Target, a CdiI immunity protein domain-containing protein from Pseudomonas: MKNNYPELFQFFGCYFHQDWMCESSEPDDVVNLFVSESVPQTIEAVKKEILVLLMMSFGEEELREFLMDEMPCNYCYWLDWESAEAWLNHILEILSSDNVDLDEC

Starting nanobody, numbered sequentially along the chain: EVQLVESGGRLVRTGGSLRLSCAASGSTFEFDYGGWFRQAPGKEREVVALIHLPLGFSWHADFVKGRFTISRDNAKNTVYLQMNSLKPEDTAVYYCAATSEGGPRVYWGQGTQVTVSS

Modelled complex:
């Protein structure tokens, strides 16, 4: 339910909008753009919601409906990823890279 | 067979502290996500805290923020929940949960009772 994931709703709506491919050729470029434009608190909020979503153990069909219909996400991840879980975990890895925290490492 | 075993639940007074532990029984498993959930009688199970085991990123529900801290010990393959400033509302059975990326299911412990008296 999107009401439980307001930061994911904003993230997918703003960055994976219906015309996202006009602005970026690769989905990872979209995620990196989000990182470059967002304050650390926003990035951490999105990371948190991805972790919560992944831990709830939804099936692939439920996650696909959530991403495609409720956010919505306009990237057809199944063309490139085995599952929504695999793609979401990949996003979490990108968001967890260096240069994105409240303190410098 | 993998089984998660919680320990550390007991009776404590309001304002007290308690640390819960969760360890996998049997051979080592590569879990990617860990967490603590709780369920009071007549209520739905609710998430308390989660941790991404490889990256170390953790999350805490708002109702425990500042009071509870989830952590991990890589050397022991153990997840902890440090509970401070306990309130009667924290009384519940606390469950450890874990899962792997691409795994078919969430593994649950049997639960450990935490009771906070006034």
């Amino acid at each position: 339910m999107k009401n439980n994931y307001p930061e994911l709703f904003q993230f997918f709506g703003c960055y994976f909008h219906q015309d996202w491919m006009c602005e970026s050729s690769e989905p990872d470029d979209v995620v990196n753009l989000f990182v470059s434009e967002s304050v650390p608190q926003t990035i951490e909020a999105v990371k948190k919601e991805i972790l919560v979503l992944l831990m709830m153990s939804f099936g692939e069909e439920e996650l696909r409906e959530f991403l495609m219909d409720e956010m919505p996400c306009n990237y057809c991840y199944w063309l490139d990823w085995e599952s929504a879980e695999a793609w979401l975990n990949h996003i979490l890895e990108i968001l967890s890279s260096d240069n994105v925290d409240l303190d410098e490492c | 067979e993998v089984q998660l075993v919680e320990s550390g639940g007991r009776l404590v007074r309001t304002g007290g502290s308690l640390r819960l532990s969760c360890a996998a029984s049997g051979s080592t498993f590569e879990f990617d996500y860990g967490g603590w959930f709780r369920q009071a009688p007549g209520k739905e199970r609710e998430v308390v805290a989660l941790i991404h085991l490889p990256l170390g990123f953790s999350w805490h529900a708002d109702f425990v923020k500042g009071r509870f801290t989830i952590s991990r010990d890589n050397a022991k393959n153990t997840v902890y929940l440090q509970m401070n400033s306990l309130k009667p509302e924290d009384t519940a059975v606390y469950y450890c949960a874990a899962t792997s990326e691409g795994g078919p299911r969430v593994y649950w412990g049997q639960g450990t009772q935490v009771t906070v008296s006034s």

All structures and binding effects here were computed, and none was tested experimentally.

Trial 1, G34Y/W59Y/G102Y, underperformed the starting nanobody in silico. It put a tyrosine in each of the three CDR loops, twice in place of a flexible glycine. Neither version had a reliably modelled position on the target, so contacts could not explain the result.

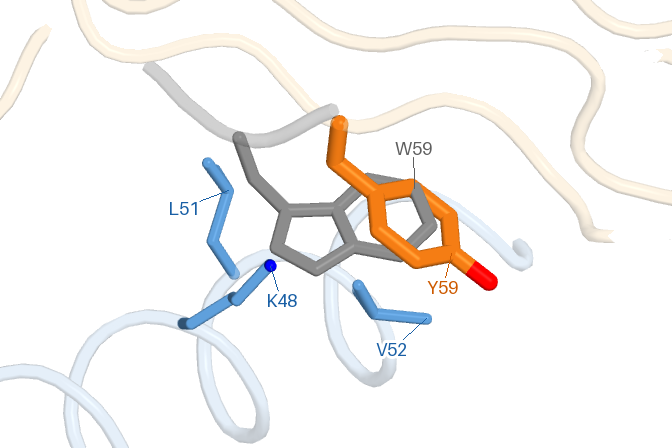
W59Y with target Lys48, Leu51 and Val52, showing the old side chain in gray, the new one in orange and target residues in blue. The close-ups each come from a single predicted structure, whose polar contacts are dashed; some don't hold up in repeat predictions, and the text doesn't count them.

Trial 2, L50D/W59D/V106I, was predicted to impair binding relative to the start. Two hydrophobic CDR2 residues became acidic and a CDR3 valine grew slightly, but the placement remained too uncertain to interpret.

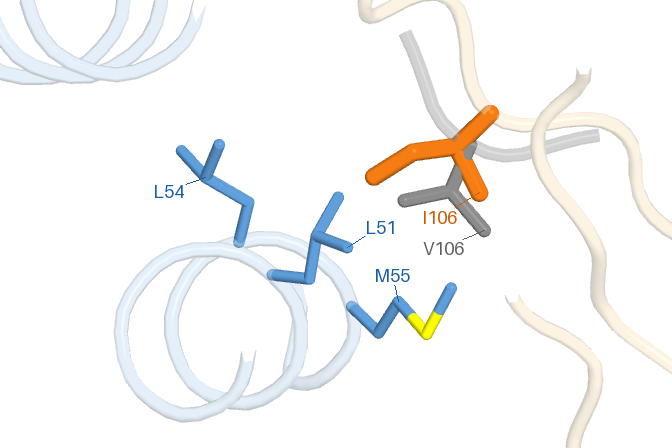
V106I with target Leu51, Leu54 and Met55, the old binder overlaid on the new pose.

With F57Y/A97I in trial 3, computed binding went down. CDR2 gained a hydroxyl and the base of CDR3 gained bulk, again without a trustworthy arrangement of the complex.

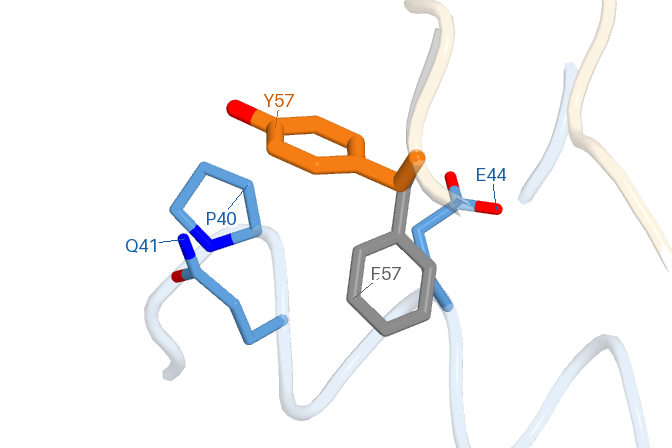
F57Y with target Pro40, Gln41 and Glu44, the old binder overlaid on the new pose.

Trial 4, L50W/F57N, was less likely to bind, by the model. Enlarging one CDR2 side chain and making another small and polar left the interface unresolved. The starting sequence remained the best design so far.

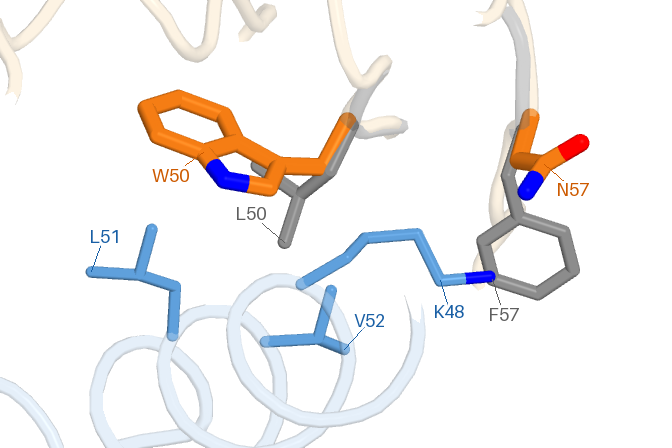
L50W/F57N with target Lys48, Leu51 and Val52, the old binder overlaid on the new pose.

Trial 5, H52N/F57I, was predicted to improve binding greatly and was carried forward. The nanobody now had a well-defined placement. In CDR2, Asn52 hydrogen-bonded to target Asn89, while Ile57 lay against Leu92, Glu93 and Ser96 on the same target helix. A compact amide and a branched aliphatic group may have fitted this surface better than the two rings, although their contributions could not be separated.

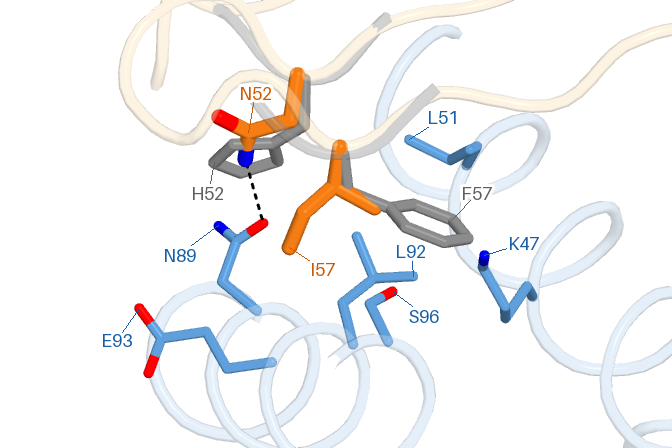
H52N/F57I with target residues including Asn89, Leu92, Glu93 and Ser96, the old binder overlaid on the new pose.

In trial 6, S58T/A98Q improved the modelled interface, giving a new best design so far. Ser58 in CDR2 had only grazed target Lys47 and Leu51, whereas Thr58 hydrogen-bonded to Lys47 through its own backbone. Threonine's branching may have steadied that stretch of chain. In CDR3, Gln98 gave up alanine's faint contact with target Met55, and elsewhere binder Leu50 lost its packing against target Val52. Either change could have supplied the gain.

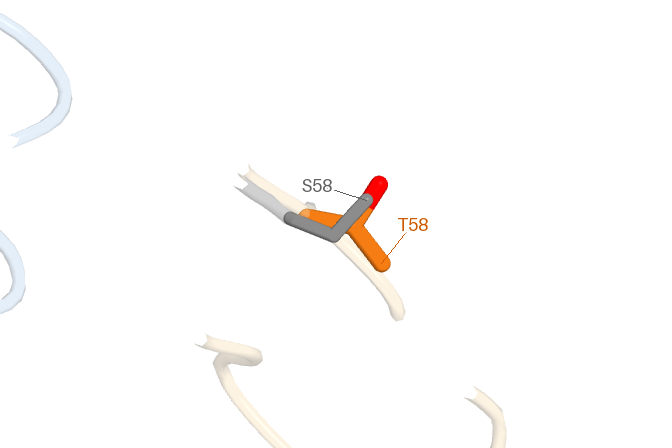
S58T, with no target residue near enough to be drawn.

Trial 7, L55I/E101D, underperformed that design in silico. Ile55 in CDR2 rested against target Glu93, as leucine had. In CDR3, Glu101 had packed against target Glu85 despite their shared negative charge, and the shorter Asp101 made no lasting contact. The lost packing may have outweighed any relief from repulsion, though the altered branching at binder position 55 could also have mattered.

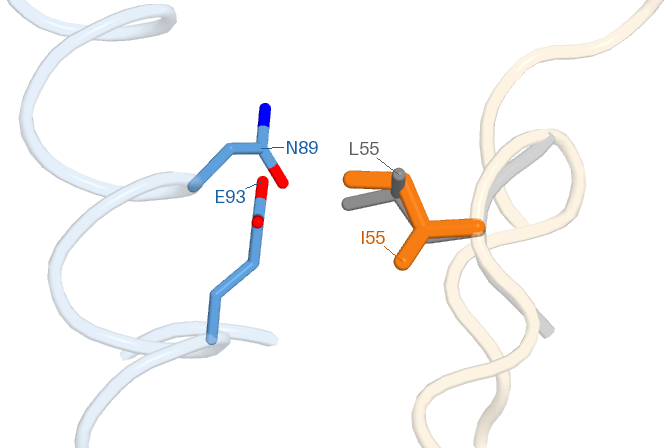
L55I with target Asn89 and Glu93.

Trial 8, I51L/T58D, left computed binding essentially unchanged and was not kept. Both CDR2 positions ended up without consistent target contact, removing the backbone bond to target Lys47. Binder Ile57 and Trp59 also lost packing against target Glu93 and Glu44, respectively. New packing may have compensated, as binder Phe37, Asn52 and Leu55 met target Met55, Leu51 and Leu92, in that order.

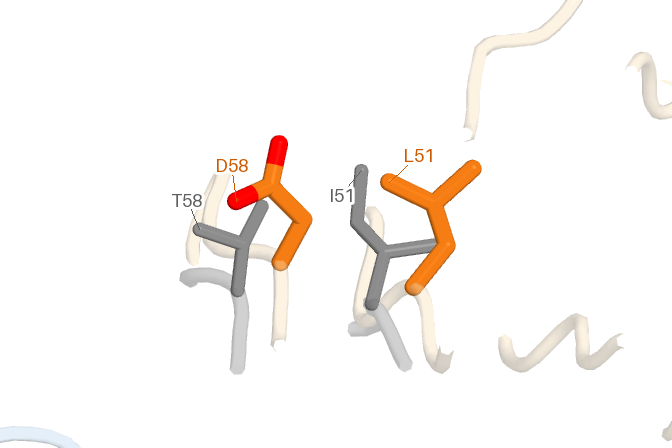
I51L/T58D, with no target residue near enough to be drawn.

Computed binding went up with I51V/P104R/V106L in trial 9, and this became the best design so far. In CDR3, Pro104 had made no stable contact, but Arg104 hydrogen-bonded through its backbone to target Ser57 and also bonded to the backbone of target Phe58. Neighboring binder Arg105 gained a backbone bond to Ser57 too. Removing proline frees a backbone NH and relaxes a conformational constraint, which may have helped CDR3 align with this target loop.

The longer Leu106 reached both target Met55 and Met56, where valine had reached only Met56, while Val51 in CDR2 remained marginal. Binder Phe37 also gained packing against target Met55, and binder Trp59 a hydrogen bond to the backbone of target Glu44. No single change could be given the credit.

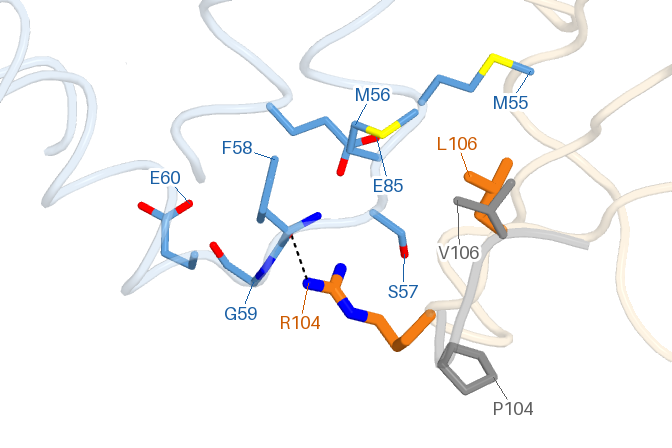
P104R/V106L with target residues including Met55, Met56, Ser57 and Phe58.

Trial 10, I57Y/E101R, made the modelled interface deteriorate sharply. Tyr57 kept isoleucine's partners, but nearby binder Leu55 lost target Glu93 and binder Thr58 lost its bond to target Lys47, suggesting that the ring displaced CDR2. Arg101 formed no stable contact with target Glu85 despite its complementary charge. Instead, binder Asp32 ended up near that glutamate, a potentially repulsive pairing, and binder Arg105 lost its bond to target Ser57.

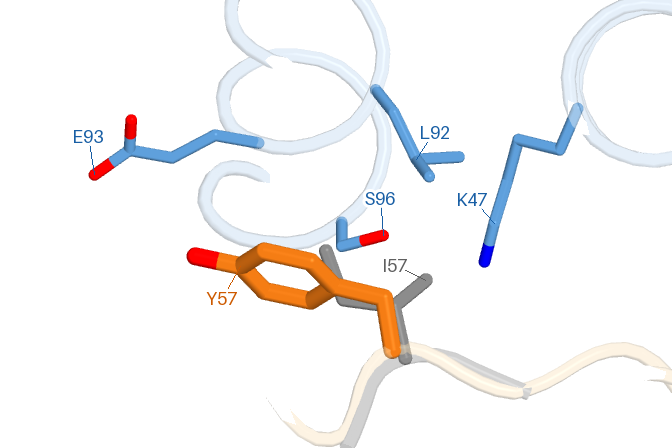
I57Y with target Lys47, Leu92, Glu93 and Ser96.

Y33S/T58Q, in trial 11, was far less likely to bind, by the model, than the best design so far. Tyr33 in CDR1 had done two jobs, packing against target Leu54 and Met55 while hydrogen-bonding to Glu85 and Asn89. Serine retained a hydroxyl but lacked the ring and reach, and merely brushed Met55. Gln58 also lost the backbone bond to target Lys47. Losing that bond had been tolerated in trial 8, making the tyrosine the likelier cause, though it was not tested alone.

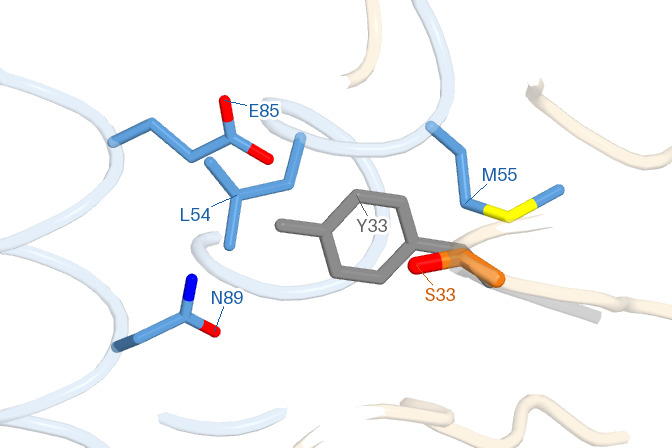
Y33S with target Leu54, Met55, Glu85 and Asn89.

Trial 12, G34Y/G35P, was predicted to impair binding severely. Both CDR1 glycines had lightly touched target Met55, and after their replacement the nanobody could no longer be placed reliably. A bulky ring and a rigid proline directly after binder Tyr33 may have distorted this segment.

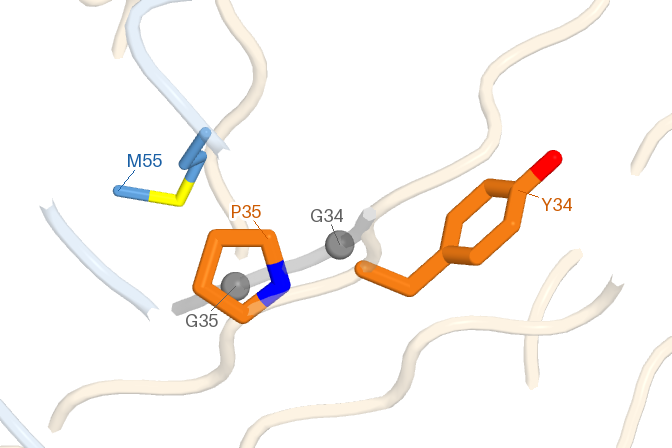
G34Y/G35P with target Met55.

In trial 13, I57L/R105N lowered computed binding. Leu57 kept target Leu92 but lost Glu93 and Ser96, suggesting that isoleucine's shape mattered beyond its hydrophobicity. Asn105 lost the backbone bond to target Ser57, a reminder that side chains can influence backbone contacts. Binder Thr58 also lost its bond to target Lys47, and binder Thr99 and Leu106 lost a hydrogen bond and packing, respectively, with target Met55.

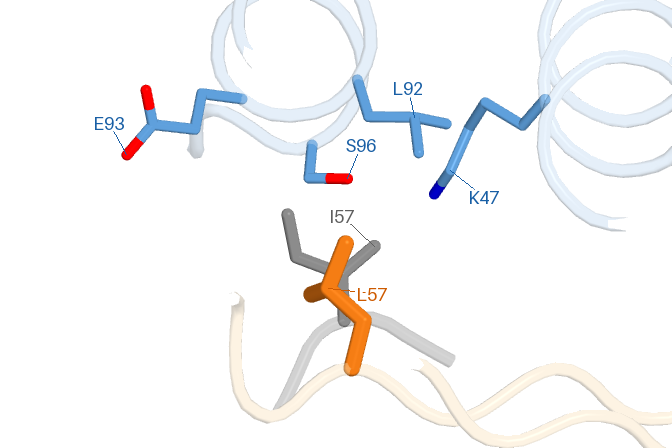
I57L with target Lys47, Leu92, Glu93 and Ser96.

Trial 14, W59E/L106M, underperformed in silico by a wide margin. Trp59 in CDR2 had lain against target Glu44 and Lys48 and hydrogen-bonded to the Glu44 backbone, while Leu106 had covered target Met55 and Met56. Glutamate lacks tryptophan's broad surface and NH donor and might repel Glu44. With no dependable placement for the variant, that explanation stayed tentative, and Met106 may have contributed.

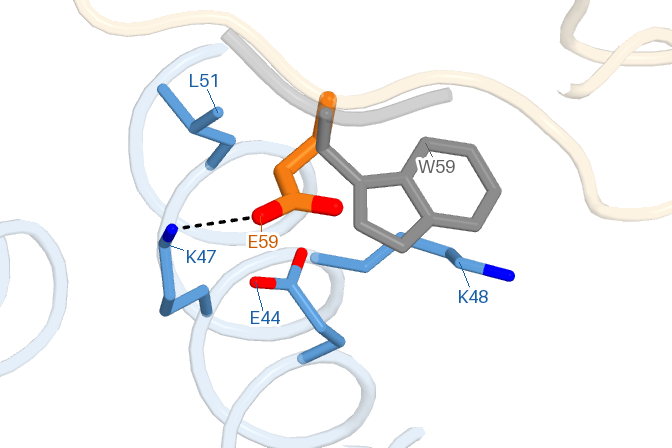
W59E with target Glu44, Lys47, Lys48 and Leu51.

With G34W/I57Y in trial 15, computed binding fell steeply. Large rings replaced Gly34, beside target Met55, and Ile57, against the target helix carrying Leu92. The new contacts were too uncertain to read, but crowding was plausible, since each position had received an aromatic residue in earlier trials that also fared worse.

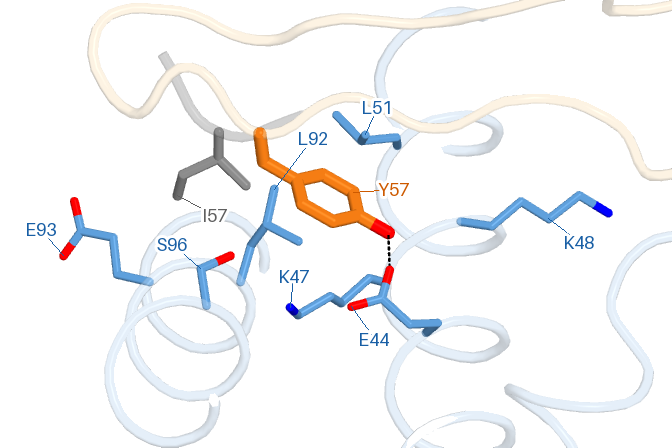
I57Y with target residues including Lys47, Leu92, Glu93 and Ser96.

Trial 16, D32S/G34M, was less likely to bind, by the model. In CDR1, position 32 still made no regular contact, and Met34 only skimmed target Met55, as glycine had. Binder Arg105 lost its bond to target Ser57, but binder Leu55 gained packing against target Asn89 and binder Gly102 a backbone bond to target Glu85. These mixed shifts did not clearly explain the decline.

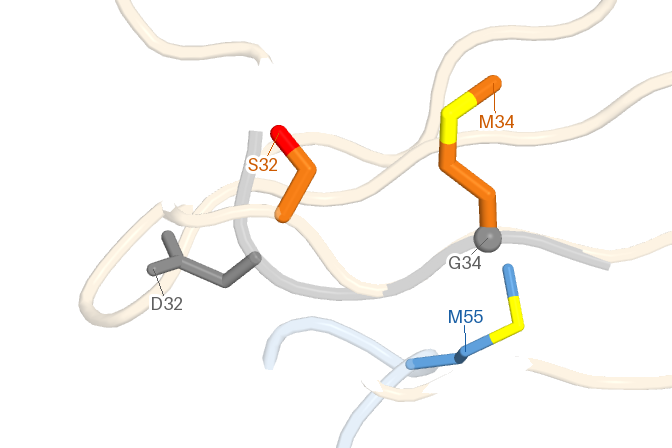
D32S/G34M with target Met55.

In trial 17, L50F/E101R/R105S caused the modelled interface to deteriorate greatly. Phe50 in CDR2 extended leucine's contact with target Leu51 to Val52 and Met55, but binder Phe37 lost Met55, perhaps through competition for space. Arg101 again failed to engage target Glu85, which binder Asp32 approached, and Ser105 lost the backbone bond to target Ser57. Broader packing at one position apparently did not offset the losses elsewhere.

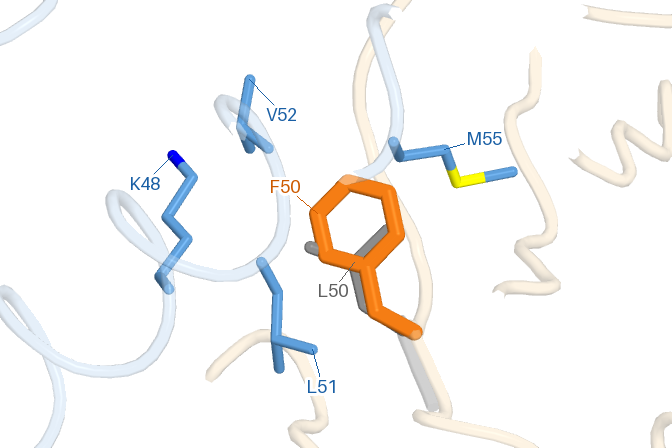
L50F with target Lys48, Leu51, Val52 and Met55.

The best design overall came from trial 9. It carried I51V/H52N/F57I/S58T/A98Q/P104R/V106L, had a confidently modelled interface and was predicted to bind far better than the start.

Final nanobody: EVQLVESGGRLVRTGGSLRLSCAASGSTFEFDYGGWFRQAPGKEREVVALVNLPLGITWHADFVKGRFTISRDNAKNTVYLQMNSLKPEDTAVYYCAQTSEGGRRLYWGQGTQVTVSS

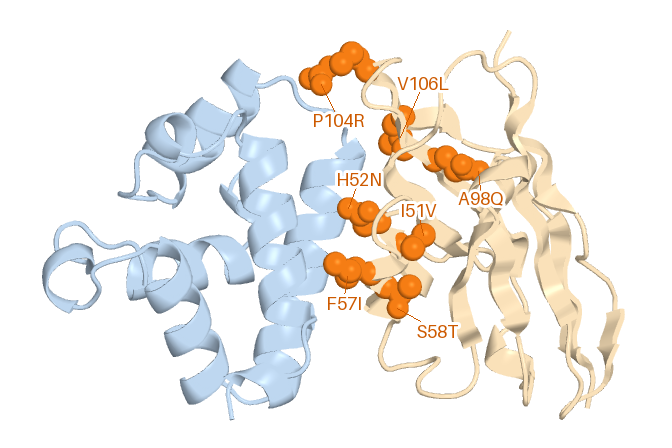
The final complex, with the target in pale blue, the binder in pale orange and side chains that differ from the start as orange spheres.

For this target, the predictions favored surrounding its hydrophobic Leu51, Leu54, Met55 and Met56 with aromatic and aliphatic side chains: binder Tyr33, framework Phe37, Leu50 and Leu106. Tyr33 also supplied hydrogen bonds, sharing target Asn89 with the binder's small amide Asn52. Elsewhere in CDR2, they favored aliphatic Leu55 and Ile57 against the target helix around Glu93, threonine at 58, and a broad, hydrogen-bonding Trp59 against target Glu44 and Lys48. In CDR3, the preferred arrangement had Thr99, Arg104 and Arg105 bonding to the target's Met55 to Phe58 stretch, with backbone atoms involved throughout.

The predictions argued against enlarging binder Gly34, shrinking Tyr33, making Trp59 acidic, placing a ring at 57, or exchanging Arg105 for a short polar residue. They also favored keeping binder Glu101 despite its apparent charge mismatch with target Glu85. Each of these preferences was inferred from changes made in combination.